Designing a helical minibinder against an AsnC/Lrp ligand-binding domain

The target was the ligand-binding domain of an AsnC/Lrp transcription regulator from Lentisphaerota.

Target sequence: MVTAFVLINLEDKDVRETGERLLELKGVAEVHAVAGEYDLVAVARVSANSELSELITDKIIHCPGVARTKTLFALQTYANLDLAKIFKVK

Starting binder, 94 residues: SINEAINEFLDLAYYGDVGFRQAARSGPKARKLWKEYLRLERKYVKEYMRLTREYKRAGRSKRKRRRVKNKIKRINKRMAKDLQKLVRKALALQ

Predicted starting complex, target first:
């Protein structure tokens, strides 16, 4: 499994409309409108590096309004997960 | 929608991967469960990848696309049940 954070700058497009369109893409788990240097952060969760590359180069970059992207690849995830709650085990 | 079914699969695999990998730090019994998880993930990712290729080949056919969506939903149900069994084993270690 591969996680990445795609930082997105928009040009001439509605932040809400573009964020909702990005969220419809396969492998986009979340889209956040952020303050600061970027306009959106898309959280990508895919099964392989090839799927991440396809998502970025074939889909996100060509989404109307997307001007620039920068991708932060997750090397390792640290989390306190309650697996019983997540998978609905009593 | 097919995207909902796909995202459900990816969520199952994400939480399984992170959760059992992190749990494996607690000792050899938990590491064995991590290895069991990896076998399940490999099995279901292979089936998922086959179905994504089938979806691409379906083109604009609504019938073929619906069939792939339903197959992914069935994989999601089976994987979720298998993951629940692994979580019960992990709880029994406590």

The site took in the target's M1, the stretch from E24 to A29, the region from R45 to E51, and a largely hydrophobic tail running from Q76 to K90. The starting binder laid helix 1 across it and brought helix 3 against the target's F87 and V89. All structures were predicted, and all outcomes were computed from their interfaces rather than measured.

In the Y14H variant, the predicted interaction with the target was preserved. Histidine rested against the target's R45 in place of tyrosine, suggesting that a smaller ring could serve at this helix 1 position. The starting design remained the current lead.

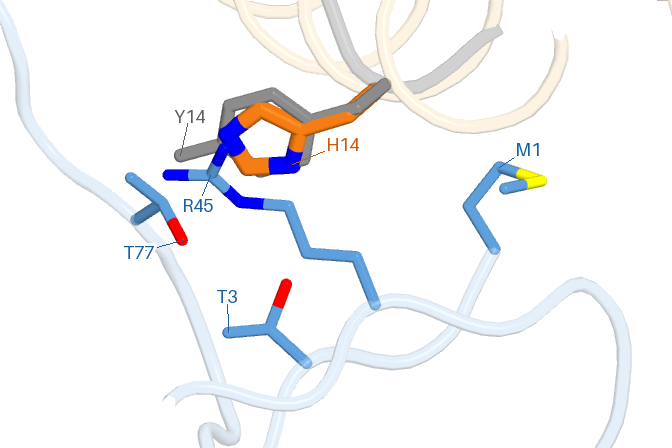
Y14H near target M1, T3, R45 and T77, with the old side chain gray, the new one orange and target residues blue. These views use one predicted model apiece and draw its polar contacts as dashes; the text follows the consensus of the predictions, so the two can differ.

The binder bearing V18Y and Q84L was predicted to engage the target less tightly than the current lead. It could not be placed reliably. V18 had nestled against target T77 and L81, where tyrosine may be too large. Q84, in helix 3, had hydrogen-bonded to the target's F87 backbone, which a leucine side chain cannot do. Either swap could have been responsible.

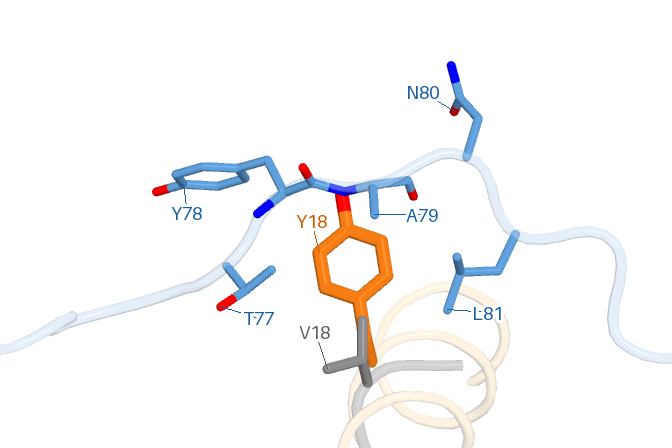
V18Y, laid onto the earlier pose, beside target T77 to L81.

Predicted affinity following N7M and D17E, both in helix 1, increased. M7, like the asparagine before it, only brushed the target around G27. D17 had scarcely reached target M1, whereas the longer glutamate lay against it and hydrogen-bonded to its backbone, a plausible source of the gain. Binder R21 also formed a hydrogen bond to target Q76, while binder Q22 lost its bond to the A79 backbone. This variant became the current lead.

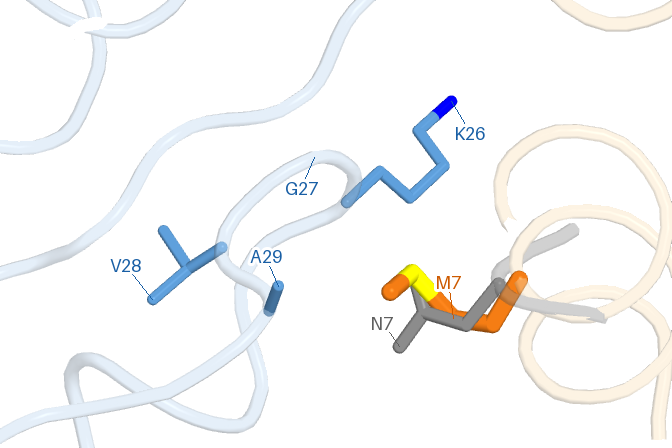
N7M beside target K26, G27, V28 and A29.

In the E17L and R21G variant, the modelled interaction was greatly weakened. No dependable binding arrangement emerged. The swaps removed the side chains bonding to target M1 and Q76, and glycine may also have loosened helix 1. The pair was discarded.

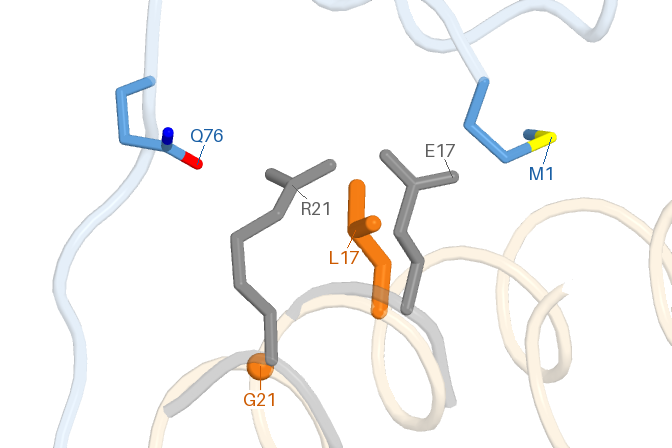
E17L and R21G, laid onto the earlier pose, with target M1 and Q76.

The binder bearing A13L and G16Y was expected to engage the target far less tightly than the current lead. Its position on the target was uncertain. A13 had sat against target M1 and G16 had grazed F87, so enlarging both may have crowded the face of helix 1.

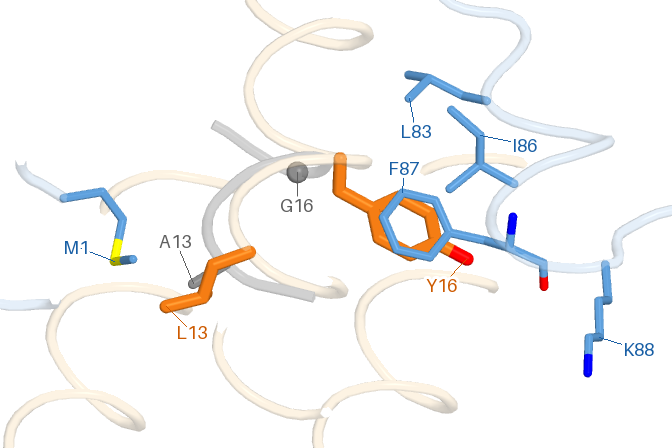
A13L and G16Y, laid onto the earlier pose, near target M1, L83, I86 and F87.

Computed affinity following M7N and M49H increased. The restored asparagine now hydrogen-bonded to the backbone of target L25 and G27, something methionine's side chain had not offered. In helix 2, H49 traded methionine's contact with target E51 for a hydrogen bond to S47, and binder Y48 gained one to E51. Polar groups seemed to suit this edge of the site, although neither swap was isolated. Both joined E17 in the current lead.

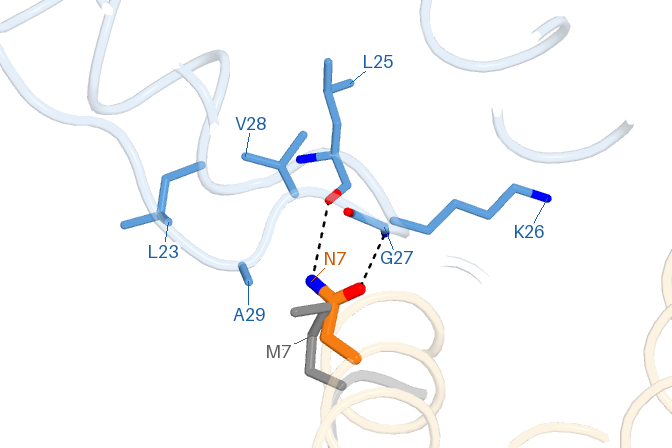
M7N beside target L23 and the stretch from L25 to A29.

In the Q84F variant, the predicted interaction was greatly weakened. Phenylalanine lay against target K88 and V89 but gave up glutamine's packing and backbone hydrogen bond at F87. Binder Y48 also lost its bond to target E51. Since Q84L had likewise been part of a weaker variant, the position probably needed the amide more than extra hydrophobic surface.

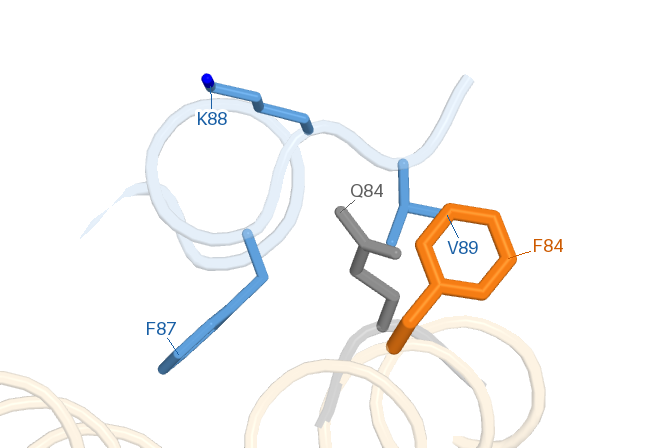
Q84F beside target F87, K88 and V89.

The binder bearing Y14I and Q22H was predicted to engage the target much less tightly than the current lead. The model found no convincing placement. Isoleucine removed the ring that had rested on target R45, while Q22 had only skimmed target Y78 to N80. That made Y14I the likelier cause, though the pair could not be separated.

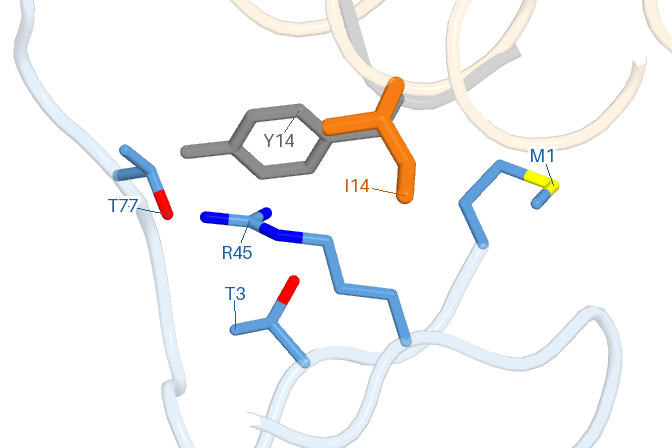
Y14I near target M1, T3, R45 and T77.

Modelled affinity following E4R increased. The glutamate, near the start of helix 1, had made no lasting contact, whereas arginine formed a salt bridge with target E24. Binder N7 also added a hydrogen bond to the target's V28 backbone. Turning a negative charge positive beside an acidic residue probably explained the gain, and R4 was carried forward.

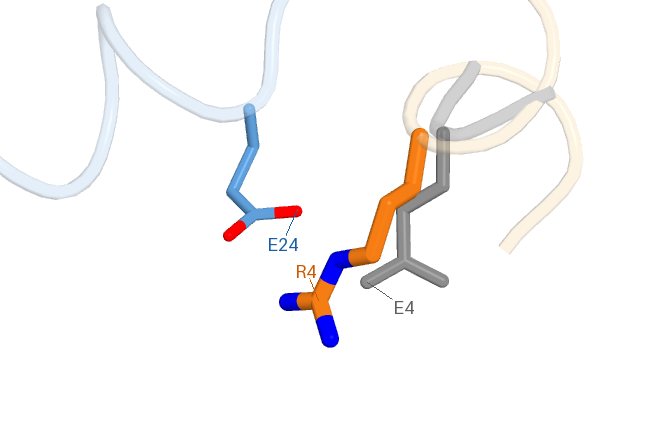
E4R with target E24.

In the A13L and E41G variant, the computed interaction was weakened. L13 still touched target M1, while G41 lost the glutamate's faint contact with it, and binder R21 let go of target Q76. Leucine may have nudged helix 1, or glycine may have destabilized helix 2. The complex did hold together, hinting that G16Y had contributed to the earlier loss with A13L.

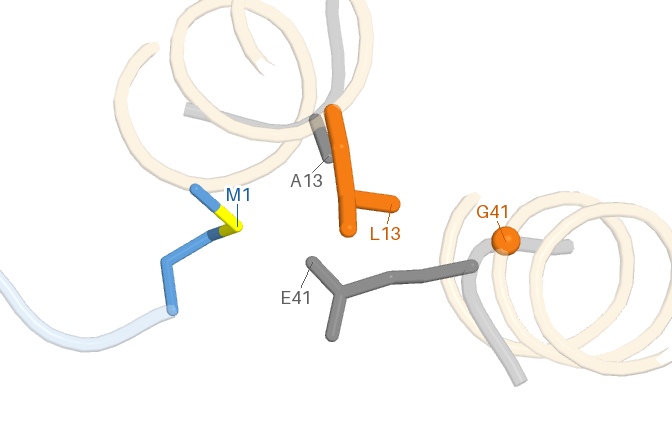
A13L and E41G with target M1.

The binder bearing R4S and Y14D was expected to engage the target far less tightly than the current lead. Its binding mode was unresolved. Serine could not keep the salt bridge to target E24, and aspartate removed the ring against R45. An opposite charge near that arginine was apparently not enough to offset these losses.

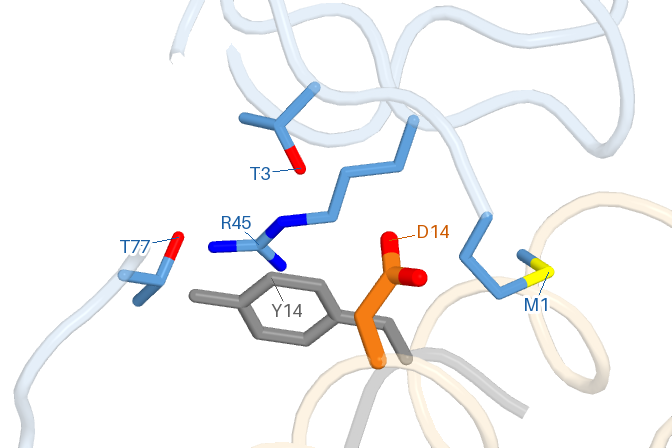
Y14D, laid onto the earlier pose, near target M1, T3, R45 and T77.

Predicted affinity following T52E was maintained. The helix 2 threonine had made no consistent contact. Glutamate formed a salt bridge with target K26 but also came close to the acidic E51, so attraction and repulsion may have cancelled. The current lead kept T52.

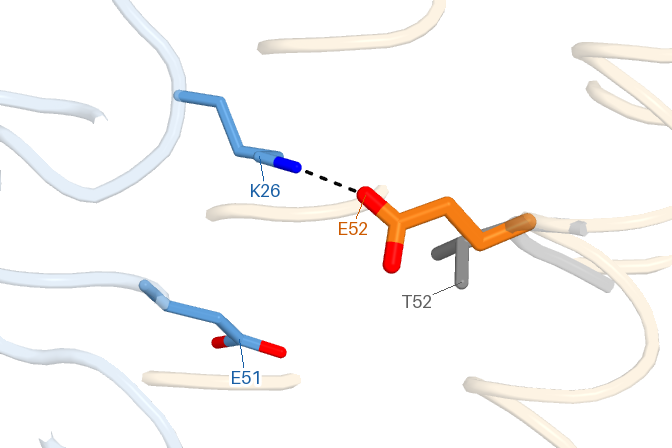
T52E with target K26 and E51.

In the Q22R and A80F variant, the predicted interaction was strengthened. Where glutamine had made only glancing contact, R22 lay along target N80 and hydrogen-bonded to it and to the A79 backbone. In helix 3, F80 reached target F87 and K88, which alanine had not done. Both larger side chains found partners, so either could have helped, and both entered the current lead.

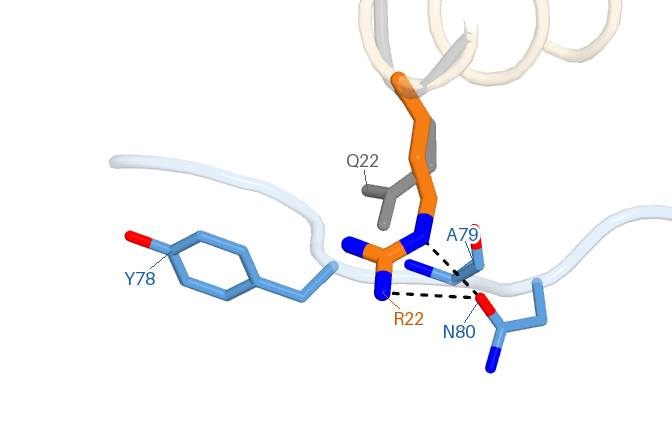
Q22R beside target Y78, A79 and N80.

The binder bearing E17M and L91H was predicted to engage the target far less tightly than the current lead. It had no well-defined position. Methionine removed the carboxylate that bonded to the target's M1 backbone, whereas L91, in helix 3, had only brushed target A84, V89 and K90. As with E17L, the lost bond was a plausible but unproven cause.

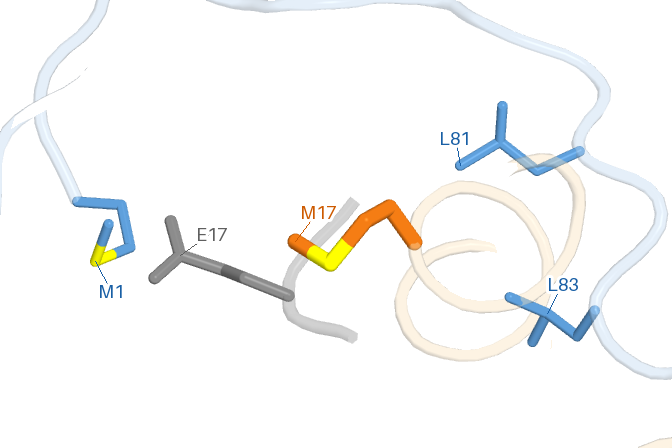
E17M, laid onto the earlier pose, near target M1, L81 and L83.

Expected affinity following L10R and F20Y decreased sharply. The binder could not be positioned with confidence. L10 had fitted against target M1, V46 and S47, and F20 against L83. Both swaps brought polar groups into nonpolar contacts, and the arginine may also have been repelled by target R45.

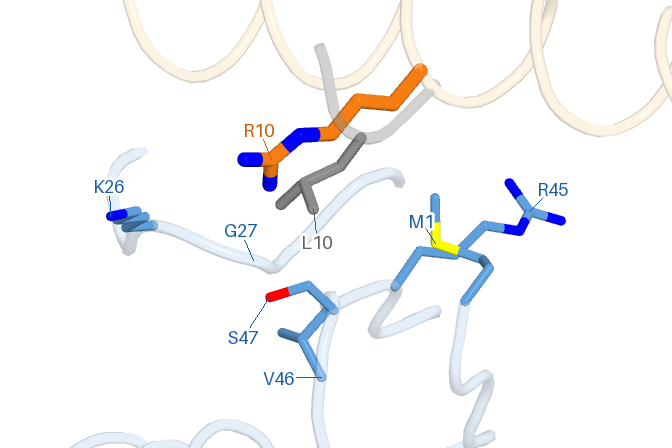
L10R, laid onto the earlier pose, among target M1, K26, G27 and R45 to S47.

In the L10A variant, the modelled interaction was weakened. Alanine lost all of leucine's packing and touched target R45 instead. A new salt bridge from binder D11 to R45 did not compensate. Together with L10R, this suggested that the position needed a sizeable nonpolar side chain.

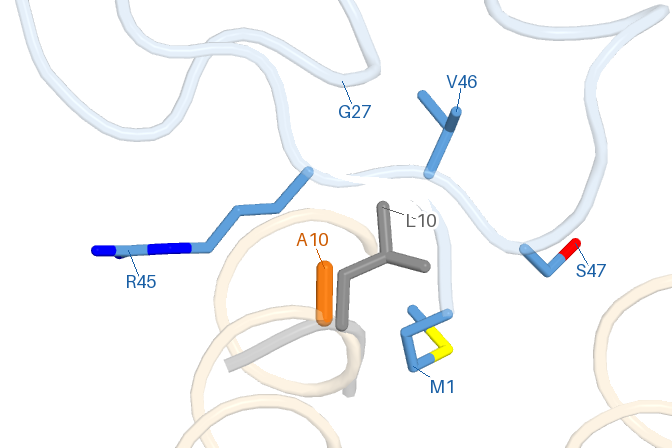
L10A among target M1, G27 and R45 to S47.

The binder bearing T52E, now on the lead containing R22 and F80, was predicted to engage the target about as tightly as that lead. Glutamate again paired with target K26 while approaching E51, consistent with the same trade-off, and was not kept.

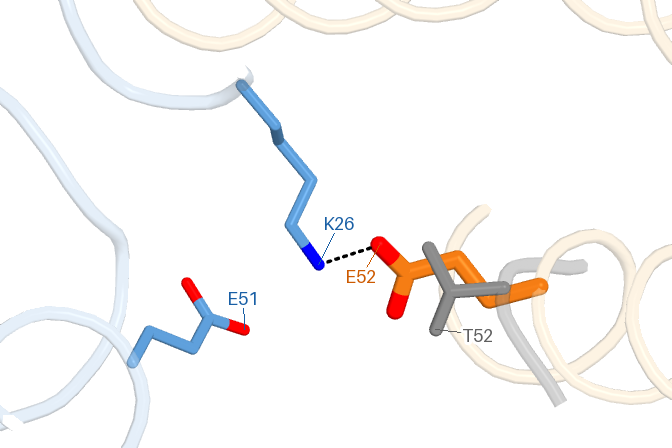
T52E with target K26 and E51.

Computed affinity following L12M and Y14H decreased sharply. No reliable complex was obtained. L12 had leaned on target F87, and Y14 on R45. Because Y14H alone had been tolerated, suspicion fell on the more flexible methionine, although the lead had changed since that test.

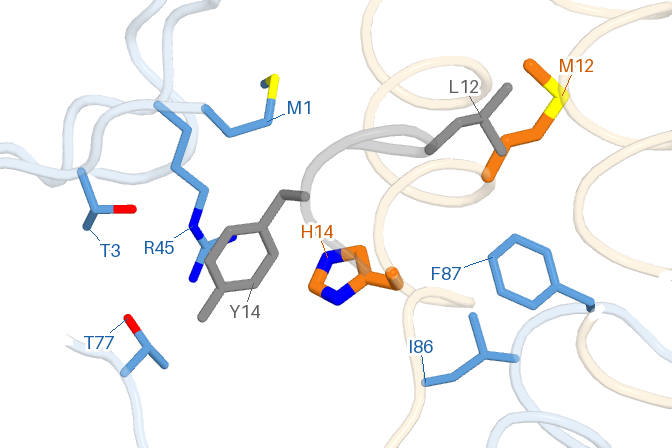
L12M and Y14H, laid onto the earlier pose, near target M1, R45, I86 and F87.

The best design carried E4R, D17E, Q22R, M49H and A80F. It was predicted to bind far better than the start, with a confidently modelled interface, although the contacts first seen for R4 and H49 were not among its steady ones.

Final sequence: SINRAINEFLDLAYYGEVGFRRAARSGPKARKLWKEYLRLERKYVKEYHRLTREYKRAGRSKRKRRRVKNKIKRINKRMFKDLQKLVRKALALQ

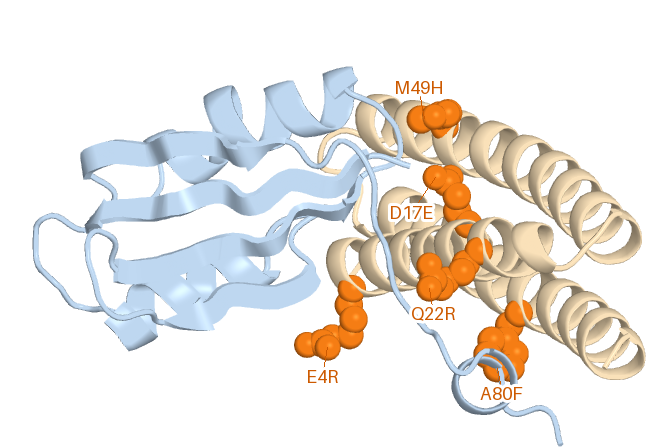
The final complex, with the target pale blue, the binder pale orange and side chains that differ from the start as orange spheres.

The predictions favored a binder with hydrophobic packing at the heart of the site. Binder L10 and a small A13 met target M1, a ring at position 14 met R45, and L12, Y15, V18, F20, F80, L83 and V87 covered the target's tail, especially F87. Around these they favored polar side chains able to reach the target's backbone: N7 at L25, G27 and V28, E17 at M1, R22 at A79, and Q84 at F87. Binder R21 and Y48 added bonds to target Q76 and E51, and arginine was preferred to glutamate at binder position 4, near target E24.

The clearest things to avoid, on the single-swap predictions, were shrinking L10 and trading Q84's amide for a hydrophobic ring. Paired swaps also cautioned against making position 17 nonpolar, losing the ring at 14, altering L12, or adding bulk at 13, 16 and 18. A new salt bridge offered no predicted benefit where it also placed like charges together.